A minibinder for the phage gp6-like head-tail connector protein from Nitrosomonadaceae

The binder covers a largely helical surface of this gp6-like connector protein, where a hydrophobic patch is bordered by arginines, lysines and polar side chains.

Target sequence: MPVKLITAPSSEPITLTEAKAQARFTSSAEDTFITDLIGQARELCESDTGLSLMPQTWELSLDNFADEMWLQHPPVTSITSIKYTDTNGVEQTLASTEYVLDAASDMKARVVLAVDKSWPDVYTGVNNVRILYVAGYASAAAVPKQLKRWMLIHINDWFKNREPIVIGTISSRIDHFDHLLDRYRIWGA

Starting binder, 66 residues: SYFDTPEEDAQYEKEMDAGFELIEAVMQYEDDGDKEGARKALAEFKKEATPKYFNKIAKFYEEKLA

Co-folded model of the target and the binder:
Amino acid sequence: MPVKLITAPSSEPITLTEAKAQARFTSSAEDTFITDLIGQARELCESDTGLSLMPQTWELSLDNFADEMWLQHPPVTSITSIKYTDTNGVEQTLASTEYVLDAASDMKARVVLAVDKSWPDVYTGVNNVRILYVAGYASAAAVPKQLKRWMLIHINDWFKNREPIVIGTISSRIDHFDHLLDRYRIWGA
Amino acid sequence: SYFDTPEEDAQYEKEMDAGFELIEAVMQYEDDGDKEGARKALAEFKKEATPKYFNKIAKFYEEKLA
Repeated sequence: MPVKLITAPSSEPITLTEAKAQARFTSSAEDTFITDLIGQARELCESDTGLSLMPQTWELSLDNFADEMWLQHPPVTSITSIKYTDTNGVEQTLASTEYVLDAASDMKARVVLAVDKSWPDVYTGVNNVRILYVAGYASAAAVPKQLKRWMLIHINDWFKNREPIVIGTISSRIDHFDHLLDRYRIWGA
Repeated sequence: SYFDTPEEDAQYEKEMDAGFELIEAVMQYEDDGDKEGARKALAEFKKEATPKYFNKIAKFYEEKLA
């Protein structure tokens, strides 16, 4: 089930001020470097947990409509559009009255039929249904404090060692906390 | 949530918070040489968390702070 990031977050869960306070660094000489570390910490946390930490837009592509269409990278906040390729090969936009976003579960969201509705027929083949949706916490303040603390520790570690960590690389001082985010990690549906 | 019971979830959260305190105390020790502060944080981690989910952390830092 391919999912694509369409629009990256335009803001970060950690402020420059917060990161500098964690590192006990008061100069502006390294602001660009620390800003880069903030983005890398967010991306690492998102990769490790499967969450969207700040508002961003995803597209889920499916071959056909299904009774339940599960969305990735929670927390999902809204459906922007559902498009499909009809039986004539023409792209259509499904009216928002035809479906419901069920995001009542914290870390799981699905799209289901609205009451007394049915899914339209689609074209033969692959990728006939495209769900464009927004996911992420509403603001940096809404991001769980434990995730913010995790990111701050990584930023401080990288700042001291001058080595931005590529996804999948963890410093020795925190690599024994590799289960630390399991409470937040999205395990496959 | 990750766990099926509120008690398991609360225990994991306590261990997670204690783990953060320990990591930060060790980072402070590496900055300032305050080894006793780090040892105190380790002792509190072991007492507070009764580490069900993070047992390897206690062992690693016992060795590091010996």

Binder helix 1 runs across target Ile153, Phe177 and Leu180, pairing its acidic residues with target Arg149, Lys160 and Arg183. Helix 3 covers the area around target His176. All structures and outcomes here are computed, not measured. Each step mutates the working design, the best variant so far, and only improvements carry forward.

According to the prediction, the F20T variant binds worse than the starting design. Binder Phe20, in helix 1, nestles among target Gln146, Arg149, Trp150, Ile153 and Leu180. With threonine there is no reliable placement of the binder, probably because a small polar residue fills this greasy site poorly.

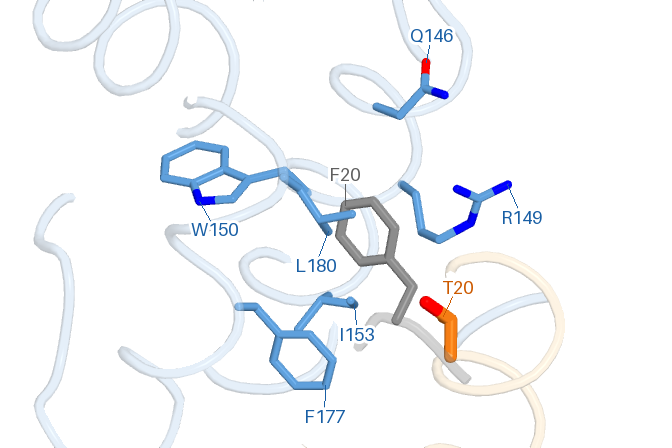
F20T, with the old side chain gray, the new one orange, and target residues including Trp150, Ile153 and Leu180 blue. Here and below, any dashes link polar atoms that lie close in one sampled model; a bond that most other predictions lack is treated as absent in the text.

The D9L change is predicted to be neutral for binding and is not kept. Binder Asp9, in helix 1, forms a salt bridge with target Arg183, while leucine finds no lasting partner. That bridge looks dispensable.

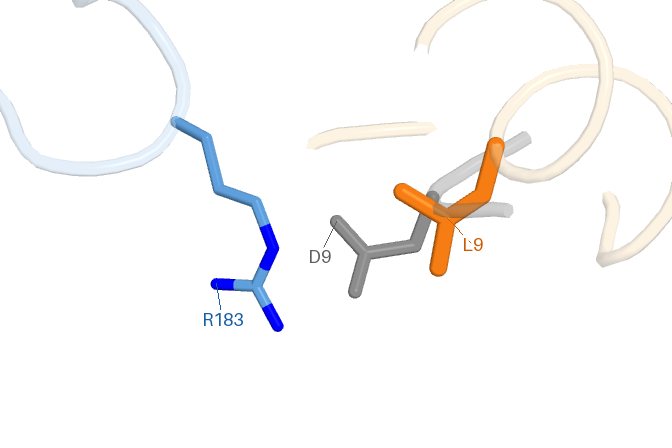
D9L beside target Arg183.

If you make E13H, modelled binding stays put, so the binder keeps Glu13. Histidine trades this helix 1 salt bridge to target Arg183 for contact with Gln146 and a hydrogen bond to Tyr184, apparently an even exchange.

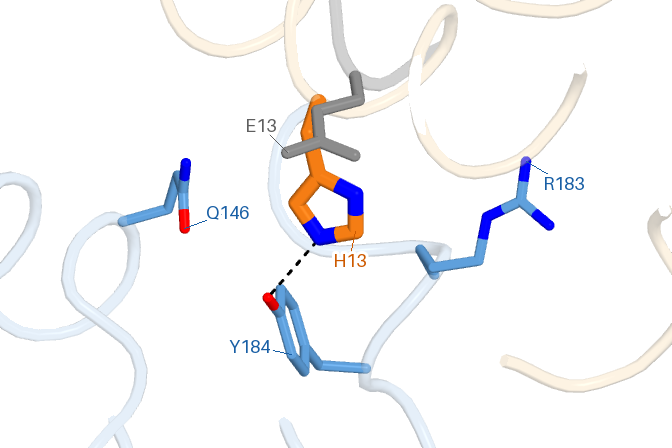
E13H with target Gln146, Arg183 and Tyr184.

It seems that D17G+G19L is unfavorable to predicted binding. In helix 1, binder Asp17 hydrogen-bonds to target Gln146, and binder Gly19 grazes target Phe177. The variant cannot be docked with confidence; the lost bond, a more flexible helix or crowding by leucine could each be responsible.

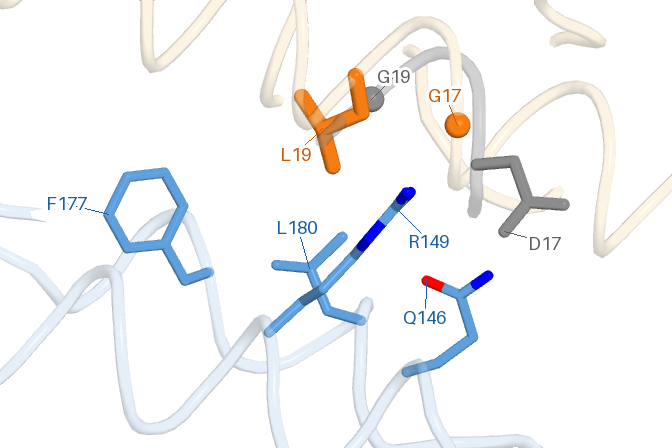
D17G+G19L with target Gln146, Arg149, Phe177 and Leu180.

The M16T variant is predicted to bind better and becomes the working design. Binder Met16, in helix 1, lies against target Gln146, Leu180 and Tyr184. Threonine gives up Tyr184, while binder Glu13 and Asp31 gain packing against target Arg183 and Lys160, respectively. A smaller residue may let the helix settle closer.

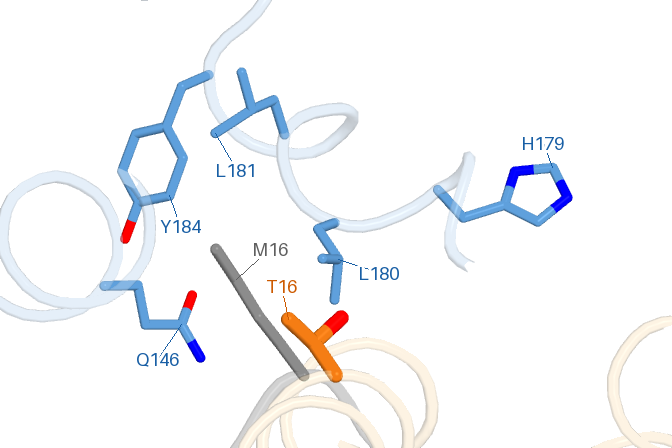
M16T among target Gln146, Leu180 and Tyr184.

The T16L+D17L change hurts computed binding. It replaces binder Thr16, which touches target Gln146 and Leu180, and removes the neighboring hydrogen bond to Gln146. No convincing complex emerges, and the effect of extra bulk cannot be separated from that of losing the aspartate.

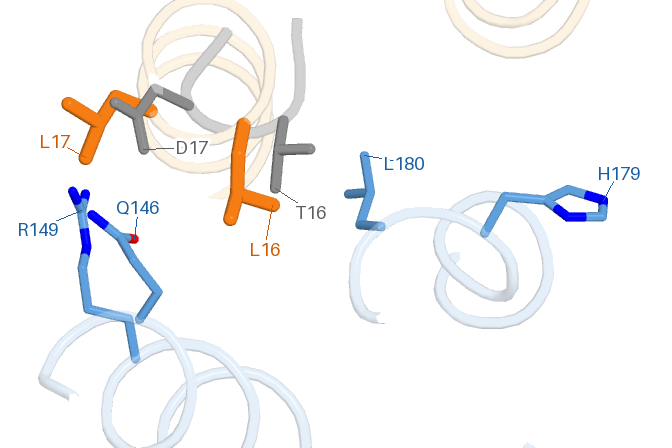
T16L+D17L with target Gln146, Arg149 and Leu180.

If you make Y12R+I23V, predicted binding goes up, and both helix 1 mutations are kept. Binder Arg12 rests against target Arg183 as the tyrosine does, and binder Val23 preserves isoleucine's hydrophobic contacts with target Ile153 and Phe177. These contacts do not explain the gain, and this step alone cannot assign the credit.

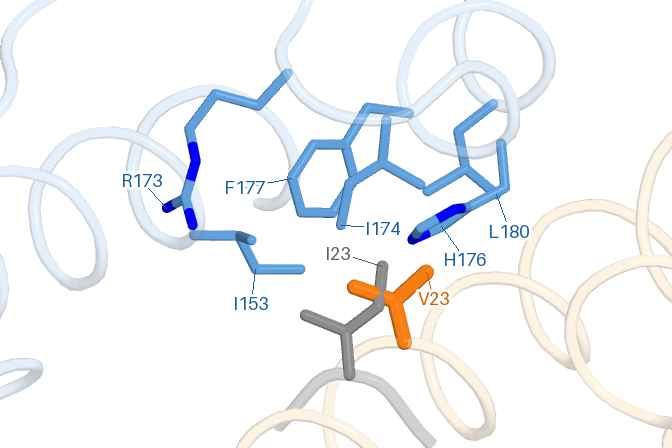
I23V with target Ile153, Ile174 and Phe177.

Placed in the working design, F20L+E21D appears favorable to modelled binding and is carried forward. In helix 1, binder Leu20 still meets target Gln146, Arg149, Trp150 and Ile153, though not Leu180, and binder Asp21 retains the salt bridge to target Arg149. Both residues shrink while keeping their hydrophobic or acidic character, and either may improve the fit.

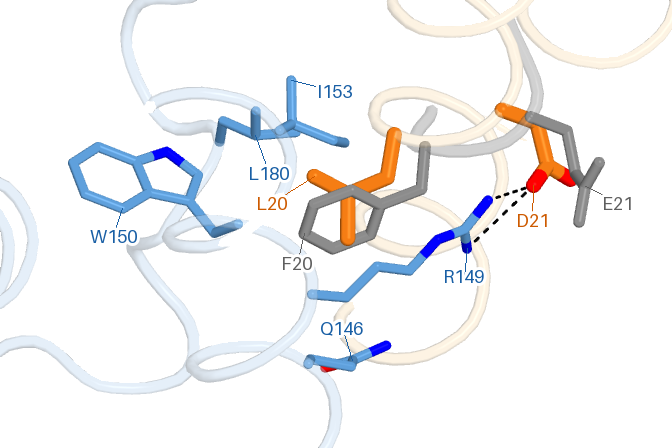
F20L+E21D with target Arg149, Trp150 and Ile153.

According to the prediction, the E15A+T16W variant binds far worse than the working design. In helix 1, binder Glu15 has no stable target partner, whereas Thr16 sits against target Gln146. The variant has no dependable binding position. Crowding by tryptophan is a plausible cause, although the mutations are not tested separately.

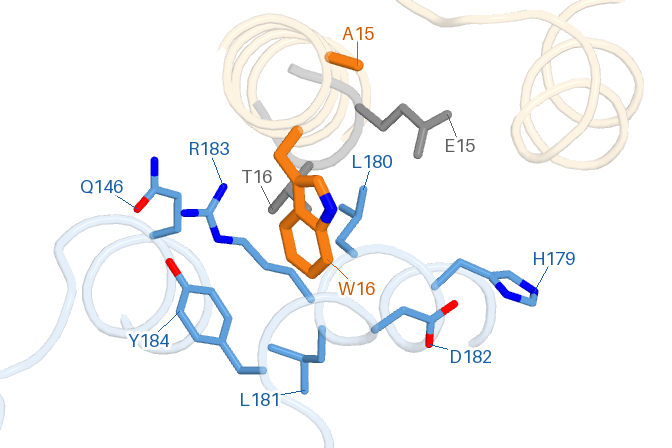
E15A+T16W with target Gln146, Leu180, Arg183 and Tyr184.

The S1E+E24Y change badly hurts predicted binding. Binder Ser1, in the N-terminal loop, makes backbone hydrogen bonds with target Asp182 and Arg183; glutamate pairs with target Lys108 instead. In helix 1, binder Glu24 bridges to target Arg149 and leans on Ile153, while tyrosine only brushes target Gln22 and Asn156. Both losses may contribute.

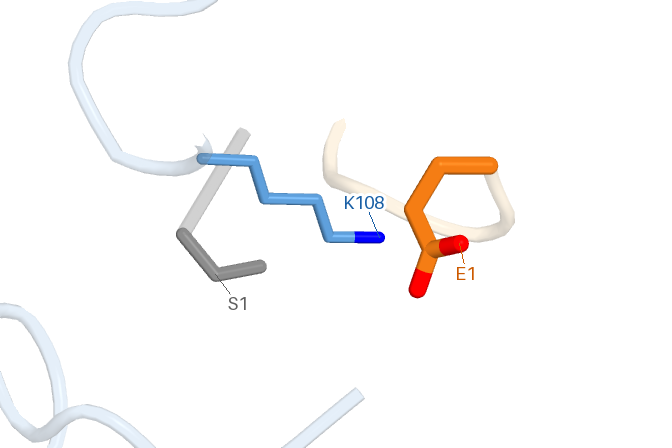
S1E near target Lys108, with the old binder overlaid on the new pose.

If you make M27Q, computed binding goes up, and the mutation joins the working design. Binder Met27, in helix 1, touches target Asp157. Glutamine packs against target Ile153 and Asn156, hydrogen-bonding to Asn156 and the Ile153 backbone, so an amide seems to suit this polar edge. Binder Asp17 also gains a salt bridge to target Arg149.

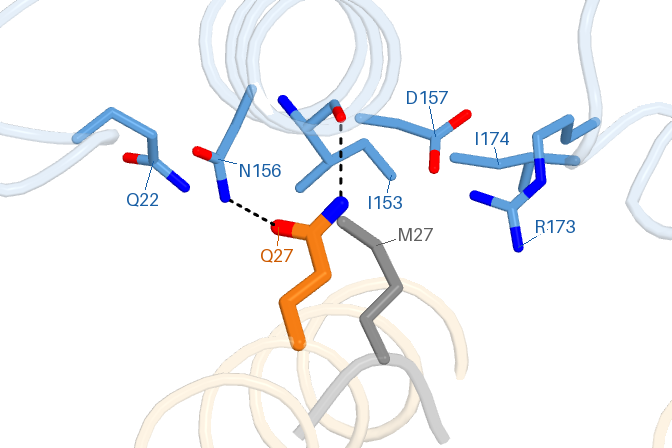
M27Q with target Ile153, Asn156 and Asp157.

It seems that the reversion R12Y is unfavorable to modelled binding. Either residue lies against target Arg183, but with tyrosine, binder Ser1 loses its backbone bond to target Asp182, and binder Phe3 moves from target Lys108 to Arg183. Binder Arg12 therefore matters in its own right, perhaps by helping position the N-terminal loop.

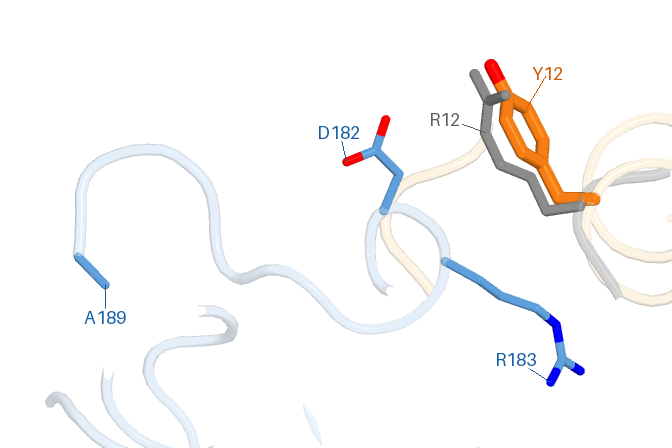
R12Y beside target Asp182 and Arg183.

The D21G+F60Y variant is predicted to bind far worse. Binder Asp21 pairs with target Arg149, and binder Phe60, in helix 3, contacts target His176. Glycine removes a charge and may loosen helix 1, while tyrosine adds a hydroxyl that may not fit. The variant's placement is uncertain, and neither mutation can be singled out.

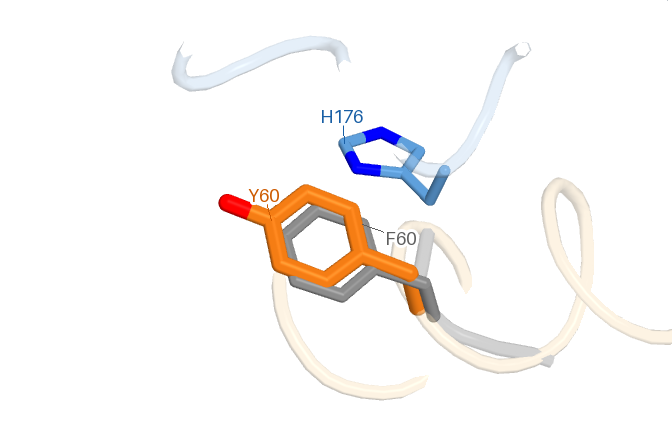
F60Y near target His176, with the variant overlaid on the earlier design's pose.

The Y2R+D31E change hurts computed binding. Binder Tyr2, in the N-terminal loop, fits against target Met107, Lys108 and Ile186 and shares a backbone hydrogen bond with Arg185; arginine merely skims target Trp187. In helix 1, binder Glu31 keeps aspartate's salt bridge to target Lys160 and adds a hydrogen bond to Asn156. Losing the aromatic ring is the likelier cause, though it is not isolated.

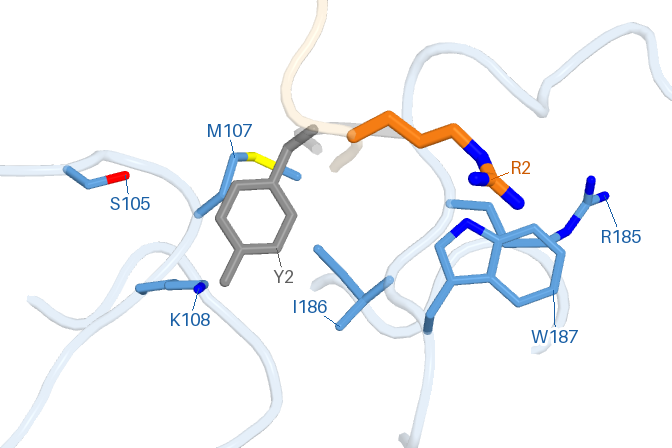
Y2R with target Met107, Lys108, Ile186 and Trp187.

If you make S1E alone, predicted binding goes down. The backbone bonds to target Asp182 and Arg183 disappear, and glutamate finds no steady replacement, suggesting that it unseats the binder's N-terminus. The larger drop with S1E+E24Y hints that E24Y carries its own cost, though the working design differs between those steps.

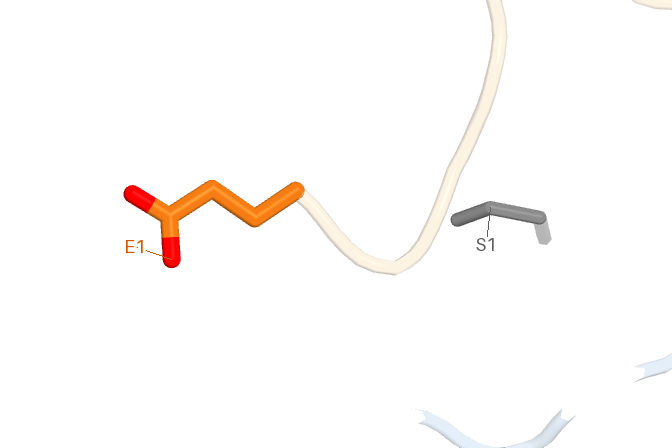
S1E, with the old binder overlaid on the new pose and no target residue close enough to draw.

Placed in the working design, D17K looks strongly unfavorable to modelled binding. Binder Asp17 hydrogen-bonds to target Gln146 and forms a salt bridge with Arg149, whereas lysine hardly engages either. Putting a positive charge beside that arginine probably adds repulsion as well.

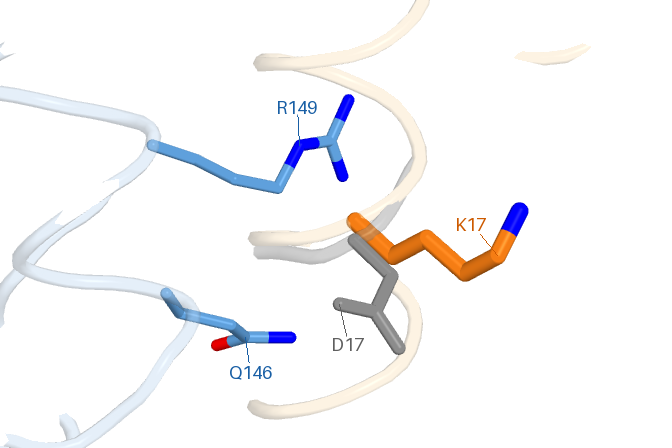
D17K with target Gln146 and Arg149.

According to the prediction, the I57L variant binds about as well as the working design, so it is not kept. Both side chains reach from binder helix 3 to target His176 and Phe177, which suggests that their branching matters little here.

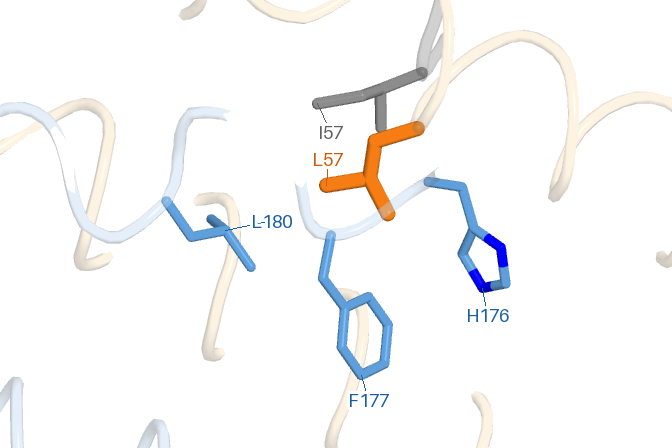
I57L with target His176, Phe177 and Leu180.

The D4S change hurts predicted binding. Neither residue makes a lasting target contact from the N-terminal loop, yet the binder shifts. Its Ser1, Tyr2 and Phe3 lose contact with target Asp182, Met107 and Lys108, respectively, so the aspartate may help shape the loop.

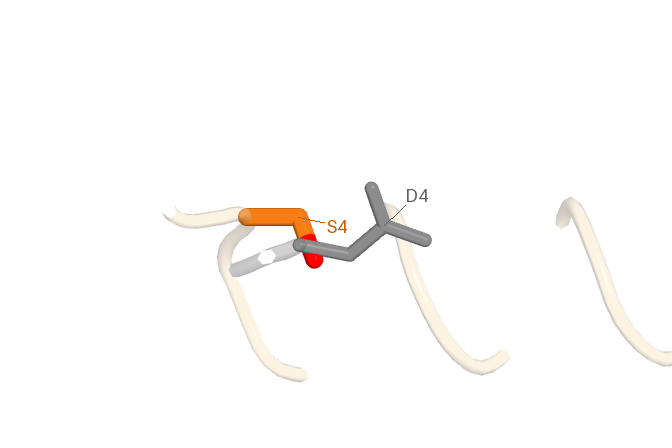
D4S, with the old binder overlaid on the new pose and no target residue within drawing range.

The best design overall carries Y12R+M16T+F20L+E21D+I23V+M27Q and is predicted to bind far better than the start, with a confidently modelled interface.

Final sequence: SYFDTPEEDAQREKETDAGLDLVEAVQQYEDDGDKEGARKALAEFKKEATPKYFNKIAKFYEEKLA

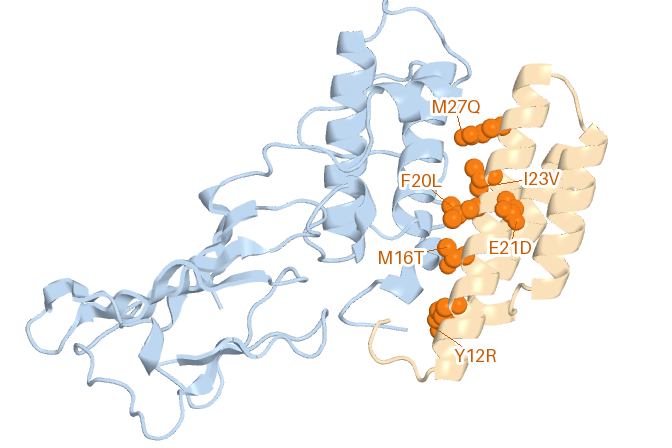
The final complex, with the target pale blue, the binder pale orange and side chains that differ from the start as orange spheres.

For this target, the predictions favor a helix 1 with a compact hydrophobic center: binder Leu20 and Val23 over target Trp150, Ile153 and Phe177, with a small residue such as threonine at binder position 16. Around that center they favor acids at binder positions 17, 21 and 24 facing target Arg149, glutamine at 27 for hydrogen bonding to target Asn156, and arginine over tyrosine at 12.

The binder's N-terminal loop fares best with Ser1, Tyr2 and Asp4 intact, pairing its backbone with the target's. Helix 3 supplies hydrophobic and aromatic cover for target His176 and Phe177, with either isoleucine or leucine at binder position 57.

The clearest things to avoid in the binder are lysine at 17, a small polar residue at 20 and glutamate at 1. Bulky residues at 16, tyrosine at 24 and glycine in place of the acids at 17 or 21 also look unfavorable, though that evidence comes only from paired mutations.